Changing a nanobody against a Rhodococcus signal-transduction protein

The target was a putative signal-transduction protein with cAMP-binding and CBS domains from Rhodococcus rhodochrous, possibly just one domain of it.

Target sequence: MSRACEIMHAKATCIDEHDTLRTAAQKMRQSGIQALPVCDDNGYLRGVITDRDIVINGIAAQLDPATTTVGELTDDRPVCIQADAEVEDALIVMQAHKIRHLPVVDDRRVVGIISEADLAHHLPKHMFLDFMKTMSLRQTLLE

Starting nanobody, numbered sequentially along the chain: QVQLQESGGGLVQPGGSLRLSCAASGTDLEYNVVGWYRQAPGKERELVASILDESNIHYAESVEGRFTISRDNVKNTLYLQMNSLKPEDTAMYYCRDVYELSWGQGTQVTVSS

This is the structural model for those sequences.
């Protein structure tokens, strides 16, 4: 089974928790990515901000993306996995926490991020299908 | 450092029960995803059950309904109650904090007439 560092998007640059939602969105657009690891003033992982967070928790909540910081939308409970962990462990963490993007760290510093697409690419099909079932797509739009 | 010690394995007849324990030190199991894994001879290691909290428990299909994972946060101990045991459940069983990079010695479960 592959390791987390072998399947992750490496080079994910932390965004500072004091950066604005606008800055986060610009970085996502520039790099073609949907999620950014958020880091504190010491460069350690604080959490993750996603394009969905910006839309749902920022814009829909009528917050100003030019002044609202990513730290304001980021919970203070960083969930992550070590670079040398097995990919199955990443799946277990993501399904247990119901998250679709998982930061990968080495000695508390961000080295990458794992997405659902990365899991779909690198896991046996039955494990990924079980992951999708656990993530529960009980959205209001089933059809 | 983080240490996980499995116990409670043994030889049991089909249909029997065993309760595995995993005592942890150097980490608080309450805040982590923790789980039981098993490895049968000649097979790959597989997840049996995992727990983050009472609302986030996962079981492998092969053991669902027969096995129950639980955690005692005061004792910092993970449990696996194994009922209705089958010969197919014969394996070395390991507990793990999912954030760990190493494996312990495990505890052997053998289901045999």
């Amino acid at each position: 089974m592959s390791r987390a560092c072998e399947i992750m998007h490496a080079k994910a640059t932390c965004i500072d928790e004091h950066d604005t939602l606008r800055t986060a969105a610009q970085k996502m657009r520039q790099s073609g990515i949907q999620a950014l690891p958020v880091c504190d003033d010491n460069g350690y992982l604080r959490g993750v901000i996603t394009d969905r967070d910006i839309v749902i928790n920022g814009i829909a909540a009528q917050l100003d993306p030019a002044t609202t910081t990513v730290g304001e939308l980021t919970d203070d409970r960083p969930v992550c996995i070590q670079a040398d962990a097995e990919v199955e462990d990443a799946l277990i963490v993501m399904q247990a926490h119901k998250i679709r993007h998982l930061p990968v760290v080495d000695d508390r510093r961000v080295v990458g991020i794992i997405s659902e697409a990365d899991l779909a690419h690198h896991l046996p099909k039955h494990m990924f299908l079980d992951f999708m079932k656990t993530m529960s797509l009980r959205q209001t739009l089933l059809e | 450092q983080v240490q996980l010690q499995e116990s409670g394995g043994g030889l049991v007849q089909p249909g029997g029960s065993l309760r595995l324990s995993c005592a942890a030190s150097g980490t608080d199991l309450e805040y982590n995803v923790v789980g039981w894994y098993r490895q049968a001879p000649g097979k790959e290691r597989e997840l049996v059950a995992s727990i983050l909290d009472e609302s986030n428990i996962h079981y492998a299909e092969s053991v669902e309904g027969r096995f129950t994972i639980s955690r005692d946060n005061v004792k910092n101990t993970l449990y696996l109650q194994m009922n209705s045991l089958k010969p197919e459940d014969t394996a070395m069983y390991y507990c793990r904090d999912v954030y760990e990079l190493s494996w312990g010695q495990g505890t052997q479960v053998t289901v045999s007439s």

All structures and outcomes here were predicted by computer, not measured in an assay.

The first mutant was p.Ser50Leu + p.Leu101Ile. Binder Ser50 grazed target Ile92, while Leu101, in CDR3, rested against target Gln82, Asp84 and Ala85. Introducing the pair sharply decreased predicted affinity. No reliable pose emerged to explain why, and the starting design remained the parent.

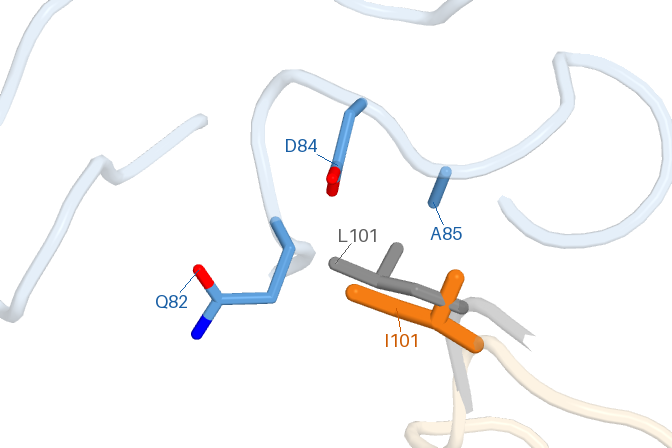
Close-up of p.Leu101Ile with target Gln82, Asp84 and Ala85, showing the old side chain in gray, the new one in orange and target residues in blue. Here and below, any dashes link polar atoms that lie close in one sampled model; a bond that most other predictions lack is treated as absent in the text.

In p.Leu52Gly + p.Arg96Met, the original CDR2 leucine lay against target Ala96 and His97, and the CDR3 arginine formed a salt bridge with target Asp89. Predicted affinity fell steeply. The binder could not be placed with confidence, perhaps because hydrophobic packing and a charge pair were removed together.

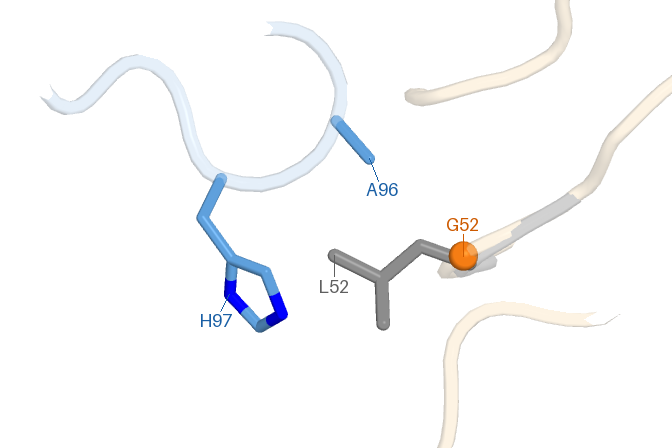
The p.Leu52Gly change, overlaid on the parent's pose, with target Ala96 and His97.

The mutant p.Leu52Phe + p.Tyr99Arg replaced the same leucine and a CDR3 tyrosine that touched target Val93. The changes seemed to hurt modelled binding badly. With no dependable pose, neither the bulky ring nor the added positive charge could be singled out.

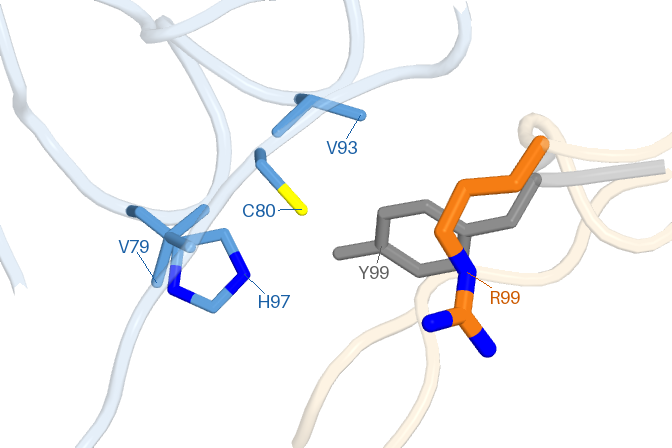
The p.Tyr99Arg change, overlaid on the parent's pose, with target Val79, Cys80, Val93 and His97.

Next, p.Tyr99Glu + p.Leu101Asn altered the binder residues facing target Val93 and the target's Gln82, Asp84 and Ala85. The model indicated improved binding. Glu99 still touched Val93 and added packing and a hydrogen bond with target His97. Asn101 contacted Gln82 and Ala85 and hydrogen-bonded to Asp84. These polar pairings probably outweighed some lost packing on target Ile92, and this mutant became the parent.

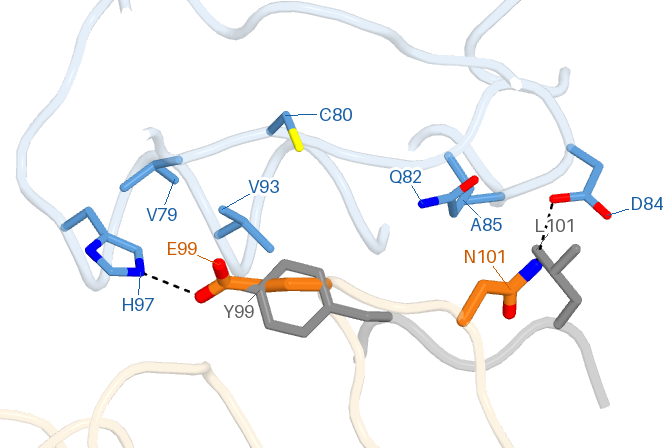
The p.Tyr99Glu + p.Leu101Asn changes with target Gln82, Asp84, Ala85, Val93 and His97.

In p.Tyr31Glu + p.Asn101Ile, the old CDR1 tyrosine leaned on target Arg77, and the asparagine supplied the hydrogen bond to target Asp84. Introducing them greatly decreased predicted affinity. Glu31 formed a salt bridge with Arg77, but Ile101 could not hydrogen-bond to Asp84, and binder Glu99 lost its packing. The new charge pair apparently could not offset these losses.

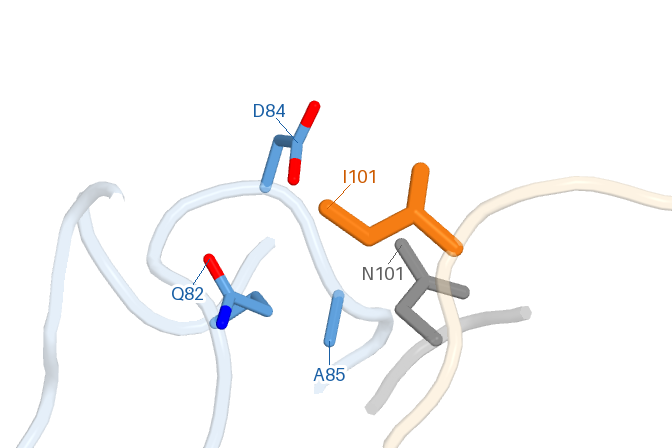
The p.Asn101Ile change with target Gln82, Asp84 and Ala85.

The mutant p.Val33Asn + p.Asn56Trp replaced a CDR1 valine touching target Val93 and a CDR2 asparagine that contacted target Ala96 and hydrogen-bonded to target Lys98. Predicted affinity dropped sharply. No trustworthy pose was found, though a polar amide may have been a poor match for the hydrophobic Val93.

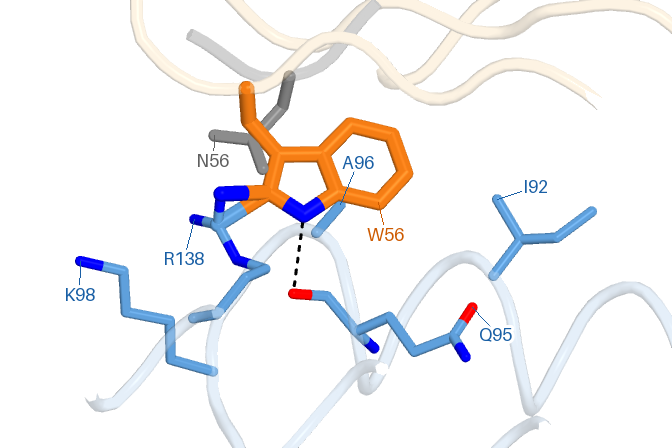
The p.Asn56Trp change with target Gln95, Ala96, Lys98 and Arg138.

With p.Tyr31Phe + p.Glu99Tyr, the changes fell on the ring beside target Arg77 and the glutamate against target Val93 and His97. They seemed to hurt predicted binding severely. Phe31 still met Arg77, and Tyr99 hydrogen-bonded to His97 but touched target Val79 instead of Val93. Binder Asn101 lost its hold on target Gln82 and Asp84, suggesting that the larger residue at 99 disturbed CDR3.

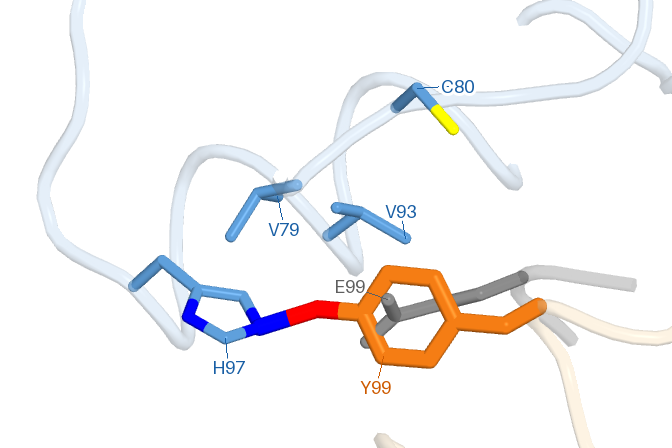
The p.Glu99Tyr change with target Val79, Val93 and His97.

The mutant p.Asn56Tyr + p.Glu100Leu replaced the asparagine beside target Ala96 and Lys98, and a CDR3 glutamate that brushed target Gln82. The model reported stronger binding. Tyr56 gave up the Lys98 hydrogen bond but spread across target Gln95, Ala96 and Arg138, while Leu100 stayed marginal. The ring's broader packing was a plausible cause, although removing the charge at 100 could also have helped. This became the parent.

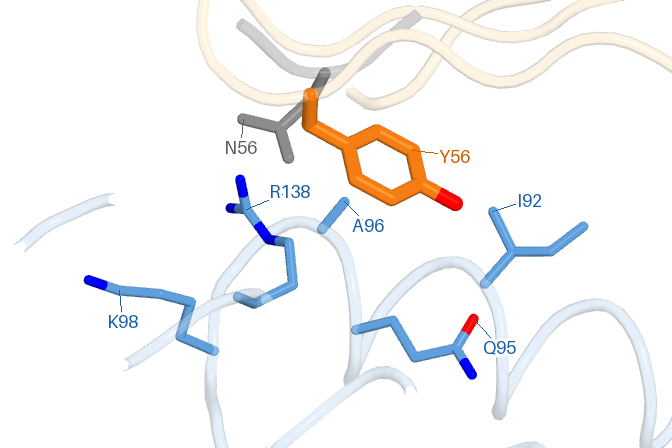
The p.Asn56Tyr change with target Gln95, Ala96, Lys98 and Arg138.

In p.Leu52Pro + p.Asn101Glu, the leucine had covered target Ala96 and His97, and the asparagine had engaged target Gln82 and Asp84. Introducing both greatly weakened predicted affinity, leaving no credible pose. Proline might have distorted CDR2, and glutamate might have been repelled by Asp84.

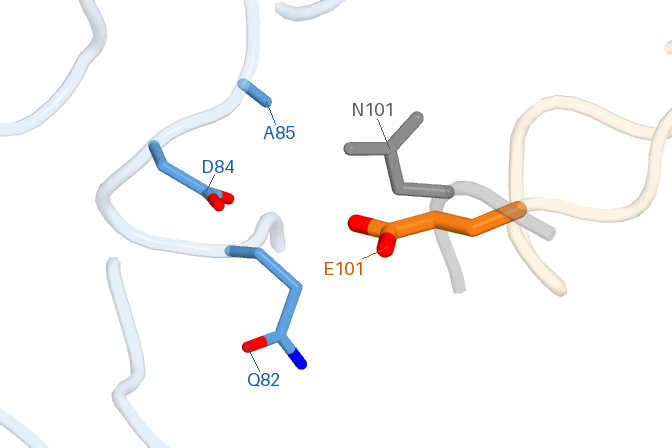
The p.Asn101Glu change with target Gln82, Asp84 and Ala85.

Then p.Tyr56Trp + p.Arg96Leu exchanged the ring lying on target Gln95, Ala96 and Arg138, and the arginine paired with target Asp89. Predicted affinity stayed about the same, and the parent was kept. Trp56 additionally reached target Thr134. Leu96 only skimmed Asp89, which gained a hydrogen bond from binder Tyr37. Either the salt bridge mattered little or the new contacts compensated for it.

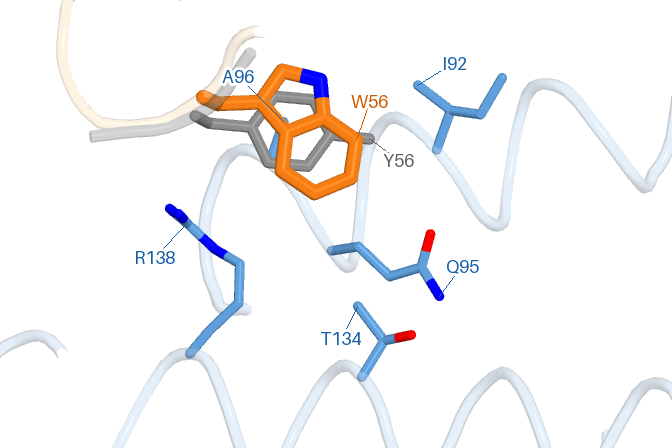
The p.Tyr56Trp change with target Gln95, Ala96, Thr134 and Arg138.

The mutant p.Tyr31Glu + p.Leu52Thr revisited the tyrosine on target Arg77 and the leucine on target Ala96 and His97. The pair seemed to hurt modelled binding considerably. Glu31 touched Arg77 and made a backbone hydrogen bond with it, but Thr52 reached only Ala96. Binder Glu99 also stopped packing against His97, and binder Ser55 lost its backbone hydrogen bond to target Arg138. Leucine may have supported these neighboring contacts.

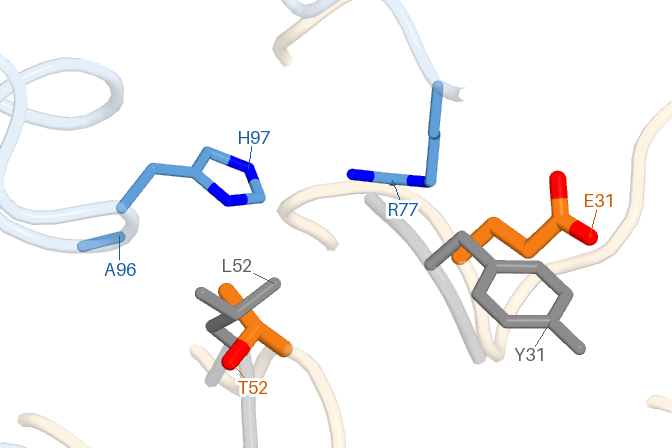
The p.Tyr31Glu + p.Leu52Thr changes with target Arg77, Ala96 and His97.

In p.Glu99Asp + p.Asn101Leu, the glutamate had spanned target Val93 and His97, and the asparagine had hydrogen-bonded to target Asp84. The model showed impaired binding, a more moderate loss than the earlier ones. The shorter Asp99 held His97 but missed Val93. Leu101 touched target Gln82, Ala85 and Asp89 without the hydrogen bond. Both reach and polar pairing probably counted.

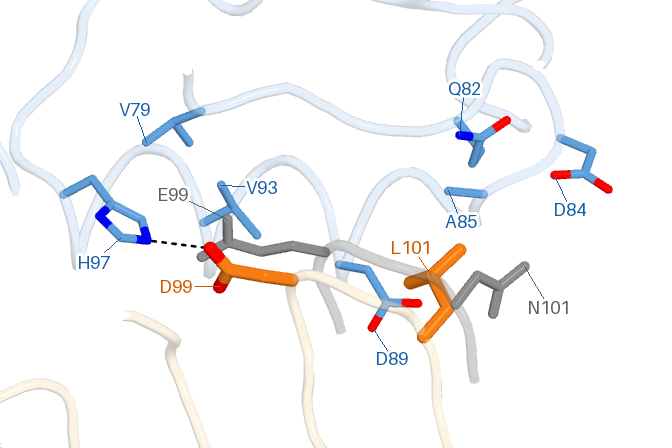
The p.Glu99Asp + p.Asn101Leu changes with target Gln82, Asp84, Ala85, Asp89, Val93 and His97.

The mutant p.Asp28Glu + p.Ser55Ala changed a CDR1 aspartate with no lasting target contact and a CDR2 serine that bonded to target Arg138 through both backbone and side chain. Introducing them left predicted affinity essentially unchanged, so the parent stood. Glu28 just reached target Arg77, and Ala55 kept the backbone bond, suggesting that the serine hydroxyl was dispensable.

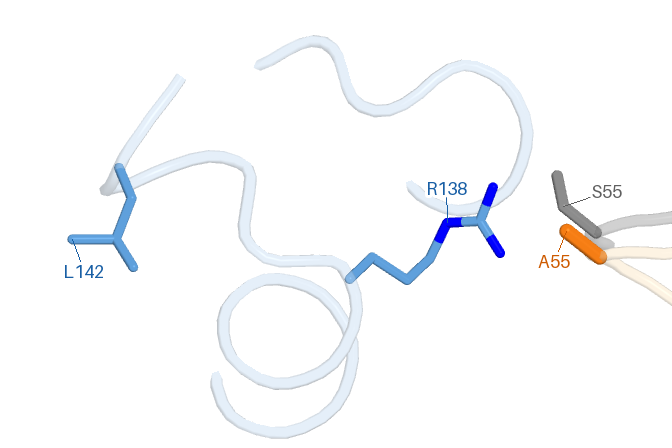
The p.Ser55Ala change with target Arg138 and Leu142.

In p.Val33Pro + p.Ser50Glu, the valine had touched target Val93, and the serine had grazed target Ile92. Predicted affinity went down markedly. Pro33 contacted target Ile92, Val93 and Ala96, while Glu50 stayed peripheral. The pose shifted, bringing new contacts such as a salt bridge from binder Asp53 to target Arg138. However, binder Leu52, Ser55 and Tyr56 each lost a contact, which probably cost more.

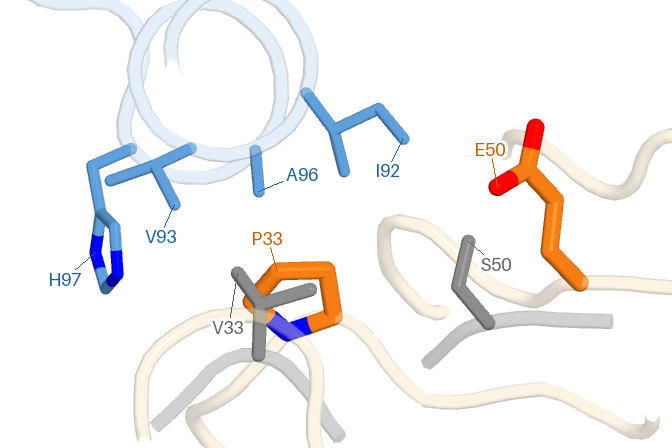
The p.Val33Pro + p.Ser50Glu changes with target Ile92, Val93, Ala96 and His97.

The mutant p.Asn32His + p.Val98Ile replaced a CDR1 asparagine lacking any consistent target contact and a CDR3 valine against target Asp89. The changes seemed to help predicted binding, and both were kept. His32 made no stable contact either, and Ile98 still lay against Asp89, so the contacts did not explain the gain.

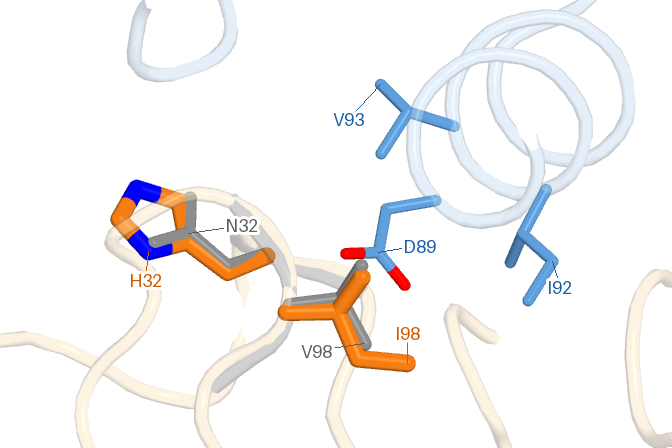
The p.Asn32His + p.Val98Ile changes with target Asp89, Ile92 and Val93.

This was the best design overall, with a confidently modelled interface and far better predicted binding than the start. It carried p.Asn32His + p.Asn56Tyr + p.Val98Ile + p.Tyr99Glu + p.Glu100Leu + p.Leu101Asn.

Final sequence: QVQLQESGGGLVQPGGSLRLSCAASGTDLEYHVVGWYRQAPGKERELVASILDESYIHYAESVEGRFTISRDNVKNTLYLQMNSLKPEDTAMYYCRDIELNSWGQGTQVTVSS

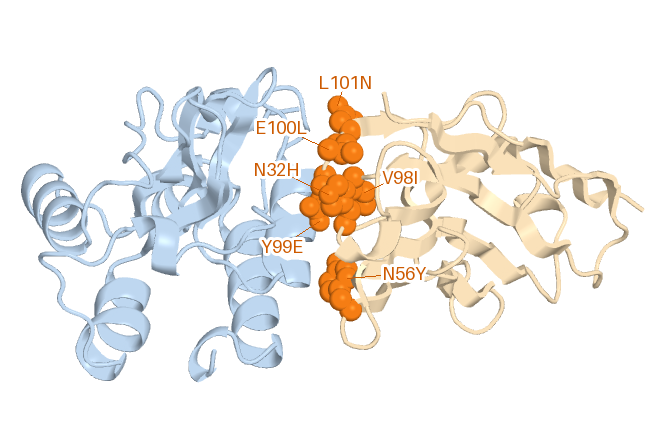
The final complex, with the target in pale blue, the binder in pale orange and side chains differing from the start as orange spheres.

Because changes came in pairs, each single-position preference was an inference. The predictions favored covering the target's helical patch from Ile92 to His97 with valine at binder position 33, leucine at 52 and a large aromatic at 56 that also reached target Arg138. They favored polar partners alongside: glutamate at 99, long enough to touch target Val93 while hydrogen-bonding to His97, and asparagine at 101 for target Asp84. Binder Tyr31 on target Arg77, and Arg96 and Ile98 on target Asp89, completed the interface, although the arginine appeared replaceable in one pairing, as did the side chain of Ser55.

The predictions argued against replacing binder Tyr31, Val33, Ser50 or Leu52, shortening or enlarging Glu99, or trading Asn101 for a hydrophobic or acidic residue. They also disfavored gaining a salt bridge at the expense of established packing and hydrogen bonds.